# Fitting a minibinder to a chytrid ADF-H domain

A binder for this site on an ADF-H domain-containing protein from Chytridiomycetes faced a mixed chemical problem. It had to cover exposed leucine, methionine and valine side chains, spread over helices and a strand, while accommodating the polar groups between them.

Target sequence: MIYMLKHSRKAKSNAALILKIDIQSLTVIKDQFFDDAALADIAEELPDSTPRFLVVSYEMKHRDGRISYPLVGIYYNPTGSSTNNRMLYASTSSHLFQKADITGKVFDVTDPEELTDEWMIQKLEASLTRP

Starting minibinder, 86 residues: SDDNSFLDFEPGGASPGGSPEILQALREIFRSLARAAERAGEPRMAEAARQAVEVLERFQAGDASEESRRRFRRVTREIIEILRAQ

The two are predicted to dock like this:
């Protein structure tokens, strides 16, 4: 799944994978996959009270006209989540994103309305300028 | 195809025969969970997560006994029960 996001790009648009921890089995499973979605469409699918992990191949249009497709991890942790759920997801997130090879581009989101192109571009630009 | 949706990450299904990398990752996850639960005043979760670490350490040391496997299943079941109660 994540390998496919990294390597199977046909459309010039965002692709995204939403993952969850299945409580019944304590395993990370696919919640939903988008082959072509705006960030706002992805945000609409995020639940109000349960965390999620997101892996996004973001179509980034640079000011010089270049287009790139950085792979971004998002730890979505809404304020309505239970303490134990938040702790479980937080404890899992570093290994999940390390396995996906995106440790330098992992961002926290607590409100789906934060997930905008402006926010994403600002976060990506800041990550590139850090020592 | 096989770094796919589950990323070889099955805390409820961990076993002594699992890869050393998976066992190490699970141990680190449960250690982090135990510490977070202590800080948050969640003693039931903290204890269950600490017990998970203990069993995973036995798996890493080569303990393949059914007793240890049953203990891991009980601990993960306890964690699931805590999560469902919310």

The binder met the site with its helices and a long N-terminal loop. All structures and binding outcomes here were predictions, with no affinity measurements behind them. Each design added mutations to the template, the best binder so far.

Design 1. Glutamate was put in place of Met45, which lay in binder helix 2 against target Asn84. Introduced into the template, it produced a large loss in predicted binding. No reliable pose emerged, so the cause was uncertain, but burying a charge where a nonpolar chain had been was probably costly.

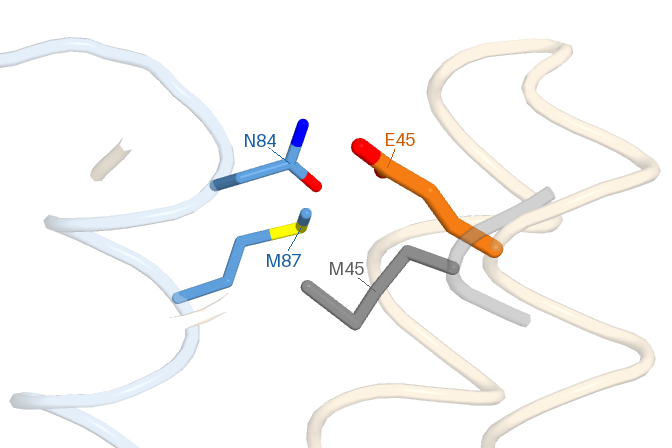
Glutamate in place of Met45, laid onto the earlier pose near target Asn84 and Met87, with the old side chain gray, the new orange and target residues blue. Dashes in these pictures mark polar contacts in a single prediction; the discussion ignores those that don't recur across predictions.

Design 2. Isoleucine went in place of loop residue Leu7, which rested on target Leu96. The binder was a comparable predicted hit, and the template stayed. Ile7 found no lasting partner, suggesting that the original contact was dispensable.

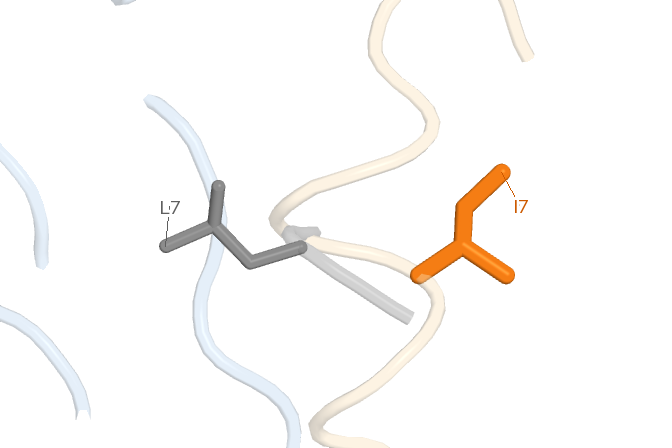
Isoleucine in place of Leu7, with no target residue close enough to draw.

Design 3. Leucines went in place of loop residues Asp8 and Phe9, and threonine in place of Ala25 in helix 1. Asp8 had formed a salt bridge with target Lys99, Phe9 had lain on target Val28 and Thr92, and Ala25 on target His95. Per the model, the trio probably enhanced recognition, and it became the template. Leu8 reached target Ile21, Leu9 had no stable contact, and Thr25 stayed on His95. The salt bridge could apparently be spared, though no single mutation could be credited.

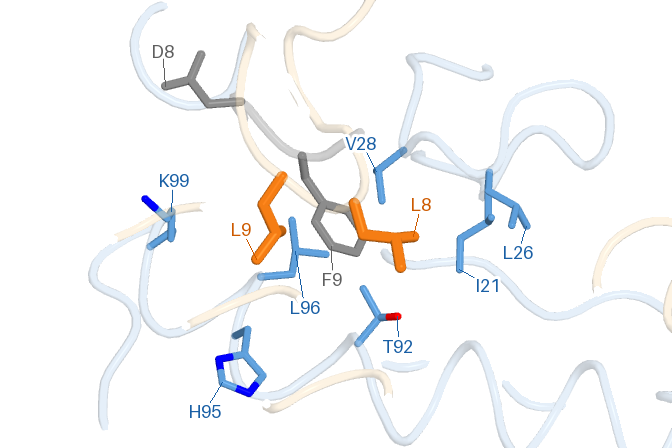
Leucines in place of Asp8 and Phe9, with target residues including Ile21, Val28, Thr92 and Lys99.

Design 4. Glutamine went in place of loop residue Gly13, which had no persistent target contact. With it, the binder appeared to outbind the template in the prediction, and replaced it. Gln13 also lacked a partner, but two contacts lost in design 3 returned: binder Pro11 on target Leu26, and the hydrogen bond from binder Ser32 to target Ser91. Removing a flexible glycine may have steadied the loop.

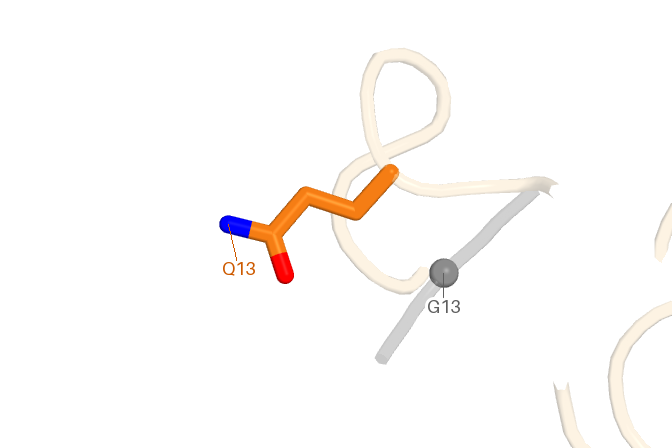
Glutamine in place of Gly13, with no target residue close enough to draw.

Design 5. Serine went in place of Ile80, which sat in helix 3 against target Ile23 and Leu26. The modelled interaction was undisturbed, and the template stayed. Ser80 hydrogen-bonded to the Ile23 backbone, perhaps offsetting the lost nonpolar packing.

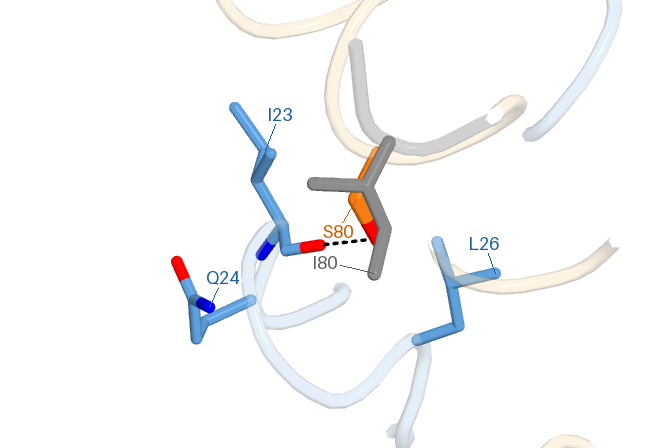
Serine in place of Ile80, with target Ile23, Gln24 and Leu26.

Design 6. Serine went in place of Pro11, the loop residue covering target Leu26. This produced a loss in predicted binding and was dropped. Ser11 only grazed target Thr27; a small polar side chain was probably poor cover for the leucine.

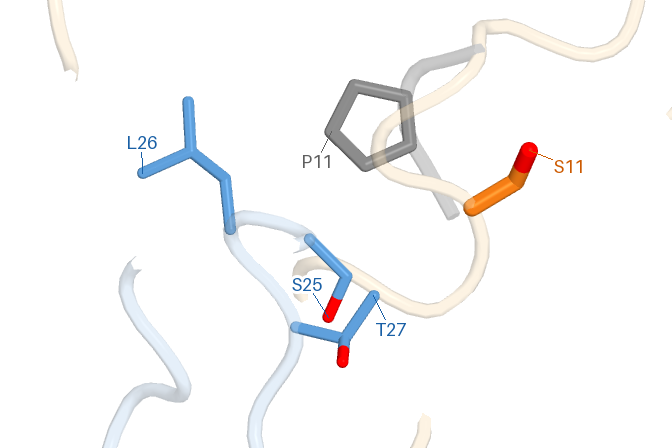
Serine in place of Pro11, with target Ser25, Leu26 and Thr27.

Design 7. Threonine went in place of Ser5, valine in place of Pro11, and phenylalanine in place of Leu83. Ser5 had brushed target Lys99, Pro11 had covered target Leu26, and Leu83 in helix 3 had touched target Ile23, Asn84 and Leu88. The binder was a weaker predicted hit and was set aside. Thr5 sat free, Val11 kept Leu26, and Phe83 additionally reached target Asn85. Binder Glu42 stopped packing against Asn84, hinting at crowding, though the mutations were not separated here.

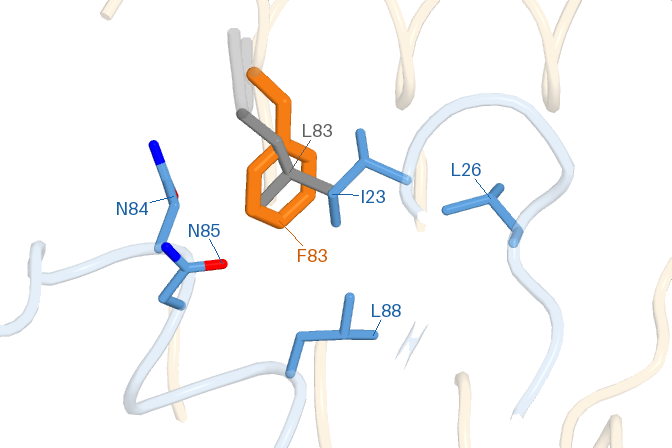
Phenylalanine in place of Leu83, with target Ile23, Asn84, Asn85 and Leu88.

Design 8. Glutamate went in place of Ser5, leucine in place of Ala40, and glutamine in place of Ile82. Ser5 had skimmed target Lys99, Ala40 in helix 1 had skimmed target Thr83 and Met87, and Ile82 in helix 3 had rested on target Asn84. Per the model, the set probably impaired recognition severely, and it was discarded. Glu5 had no partner, Leu40 pressed on Thr83 and Met87, and Gln82 made a backbone hydrogen bond to Asn84. Yet helix 1 lost contacts with target Leu88, Ser91 and Thr92, so added bulk may have unseated it.

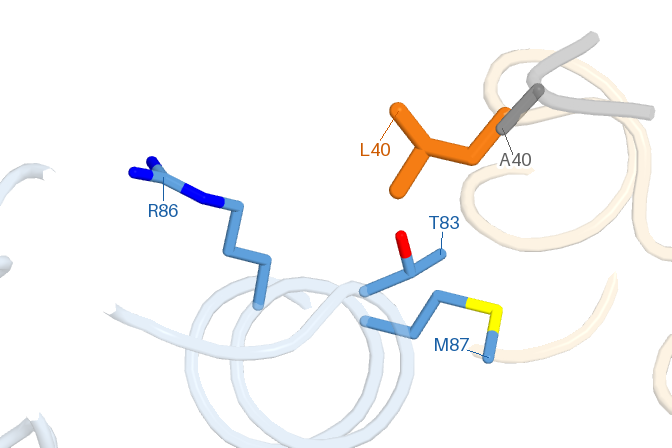
Leucine in place of Ala40, with target Thr83, Arg86 and Met87.

Design 9. Arginine went in place of loop residue Glu10, which lightly touched target Thr27. The modelled binder appeared to match the template, which stayed. Arg10 lay along Thr27, and the tolerated reversal suggested that charge mattered little here.

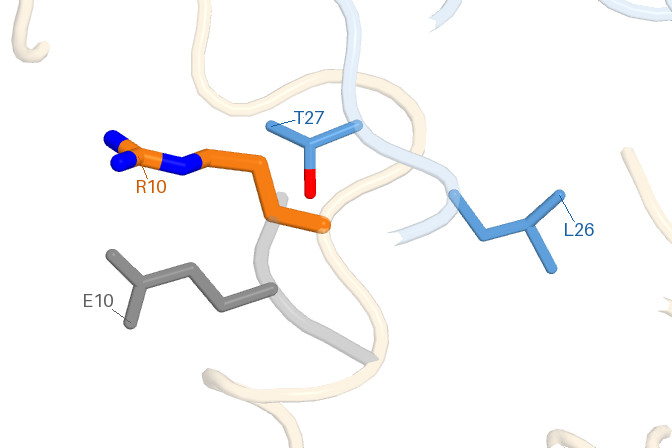
Arginine in place of Glu10, with target Leu26 and Thr27.

Design 10. Lysine went in place of Ser32 in helix 1, which touched and hydrogen-bonded to target Ser91. The predicted interaction held level, and the template was kept. Lys32 still lay on Ser91 but bonded to target Ser94, plausibly an even trade.

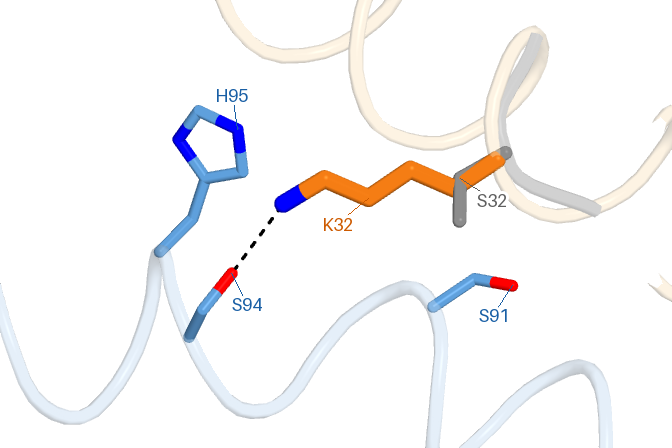
Lysine in place of Ser32, with target Ser91, Ser94 and His95.

Design 11. Phenylalanine alone went in place of Leu83, the neighbour of target Ile23, Asn84 and Leu88. It produced a loss in computed binding and was dropped. The ring again reached target Asn85, while binder Glu42 lost its packing on Asn84 and binder Gln86 its packing on target Ser82. The ring was probably too bulky, and could by itself account for the loss in design 7.

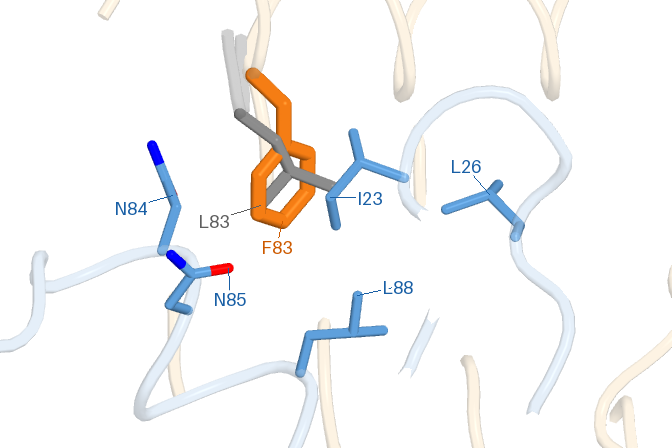
Phenylalanine in place of Leu83, with target Ile23, Asn84, Asn85 and Leu88.

Design 12. Glycine went in place of Leu7, by now only brushing target Val28. The binder was a comparable predicted hit, leaving the template unchanged. Gly7 just reached target Lys99; as in design 2, this side chain seemed to contribute little.

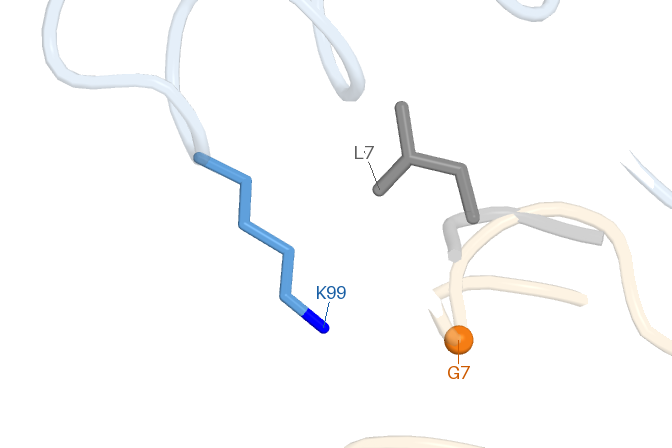
Glycine in place of Leu7, with target Lys99.

Design 13. Phenylalanine went in place of Ile79, which met target Leu26 from helix 3. Per the model, it probably impaired recognition, and it was not kept. Phe79 still touched Leu26, but the pose shifted, parting binder Pro11 from Leu26 and binder Ser32 from target Ser91. The ring likely needed more room than was available.

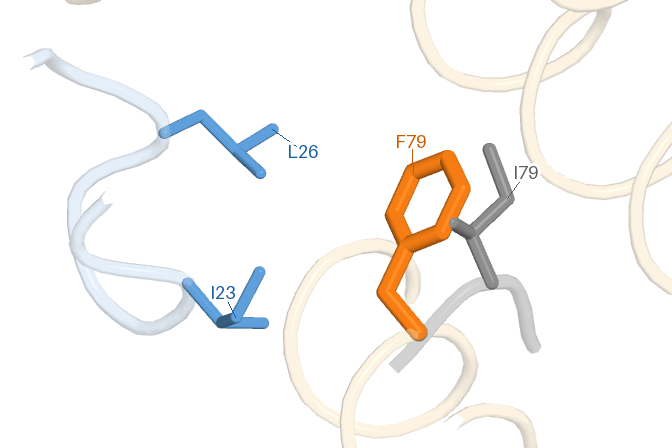
Phenylalanine in place of Ile79, with target Ile23 and Leu26.

Design 14. Leucine went in place of Pro11, which covered target Leu26, and glutamate in place of Ile22, a helix 1 residue without a regular target contact. With both, the modelled binder appeared to outbind the template, and succeeded it. Leu11 packed against Leu26 and shared a backbone hydrogen bond with it, while binder Leu9 settled onto target His95, Leu96 and Lys99. Unlike proline, leucine has a backbone NH to donate, which may have helped the loop pair with the target strand. Glu22 made no contact, but an indirect contribution remained possible.

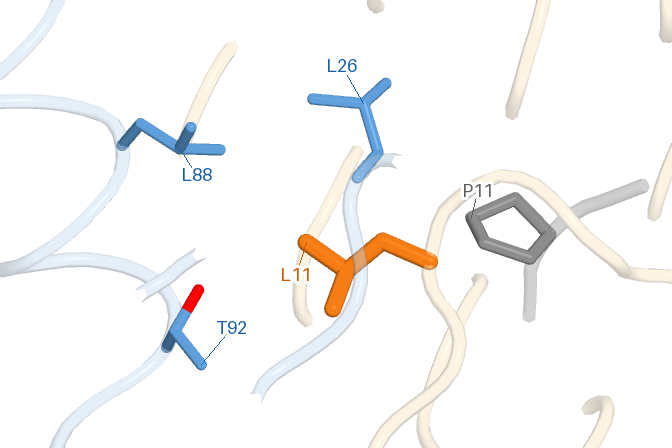
Leucine in place of Pro11, with target Leu26, Leu88 and Thr92.

Design 15. Asparagine went in place of Asp3, aspartate in place of Ser32, and serine in place of Ile80. These had respectively grazed target Met1, bonded to target Ser91, and rested on target Ile23 and Leu26. The predicted interaction was undisturbed, and the template stayed. Asn3 brushed target Tyr3, and Ser80 again bonded to the Ile23 backbone. Asp32 and neighbouring Leu33 no longer hydrogen-bonded to Ser91, suggesting those bonds were not essential.

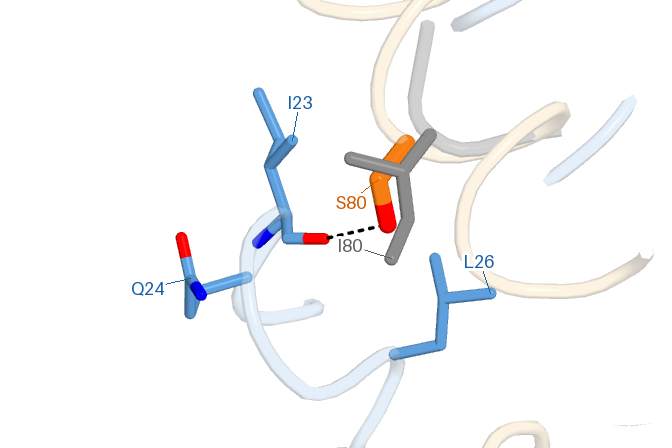
Serine in place of Ile80, with target Ile23, Gln24 and Leu26.

Design 16. Valine went in place of Phe6, histidine in place of Leu9, and leucine in place of Met45. Phe6 had skimmed target Ile2 and Lys99, and Met45 had lain on target Asn84. Leu9 had paired backbones with target Val28 and covered target His95, Leu96 and Lys99. Together the mutations produced a large loss in predicted binding and were discarded. Val6 had no partner, His9 only grazed target Leu26 and Thr27, and Leu45 scarcely reached Asn84 and target Met87. Loosening at position 9, position 45 or both was a likely cause.

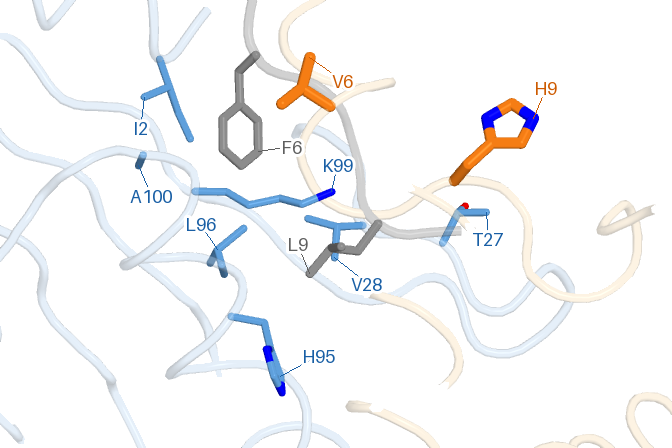
Histidine in place of Leu9 and valine in place of Phe6, with target residues including Ile2, Val28, His95, Leu96 and Lys99.

Design 17. Serine alone went in place of Ile80, still against target Ile23 and Leu26. The binder was a comparable predicted hit, and the template stayed. Ser80 touched Ile23 and bonded to its backbone, apparently compensating as in design 5.

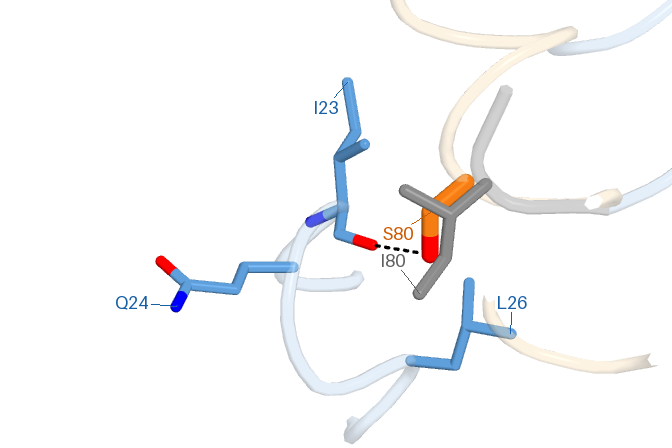
Serine in place of Ile80, with target Ile23, Gln24 and Leu26.

Design 18. Glutamate went in place of Asn4, which brushed target Met1. It came with aspartate in place of Ser32, the partner of target Ser91, and serine in place of Ile80, beside target Ile23 and Leu26. Per the model, these probably left recognition intact, and the template was retained. Glu4 hydrogen-bonded to the backbone of target Met1 and Ile2, while Asp32 and Ser80 behaved as in design 15. Bonds to a presumably mobile terminus may have been worth little.

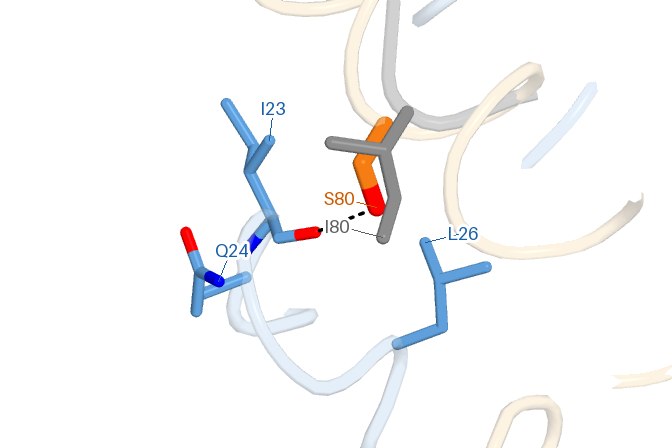
Serine in place of Ile80, with target Ile23, Gln24 and Leu26.

The best binder was design 14, predicted to bind far better than the start and with a confidently modelled interface. Its accumulated mutations were Leu8, Leu9, Leu11, Gln13, Glu22 and Thr25.

Final sequence: SDDNSFLLLELGQASPGGSPEELQTLREIFRSLARAAERAGEPRMAEAARQAVEVLERFQAGDASEESRRRFRRVTREIIEILRAQ

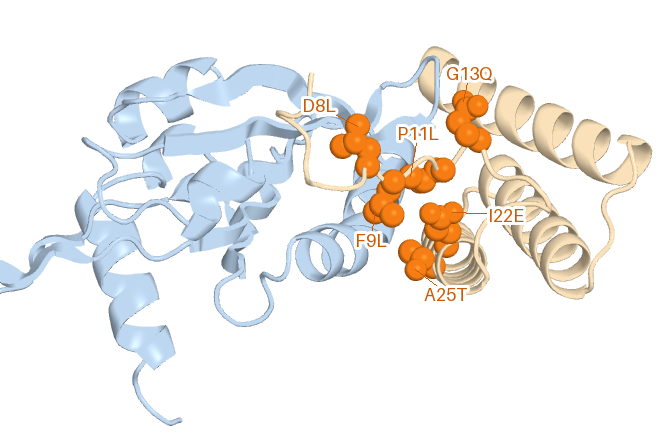
The final complex, with the target pale blue, the binder pale orange and mutated side chains as orange spheres.

The predictions favored a binder loop whose backbone paired with target Leu26 and Val28. That loop carried nonpolar side chains at positions 9 and 11, covering target Leu96 and Leu26, and glutamine rather than glycine at 13. In helix 1, Ile29, Leu33, Ala36 and Ala37 covered the target helix from Met87 to His95. Glu42 and Met45 met target Asn84, and aliphatic Ile79 and Leu83 fitted against target Leu26 and Leu88 respectively.

Binder positions 7, 10, 32 and 80 tolerated the alternatives tried, without predicted gain. The predictions disfavored glutamate at 45, serine at 11 and phenylalanine at 79 or 83. Leucine at 40 or 45, glutamine at 82 and histidine at 9 were suspect, but were tried only in combinations.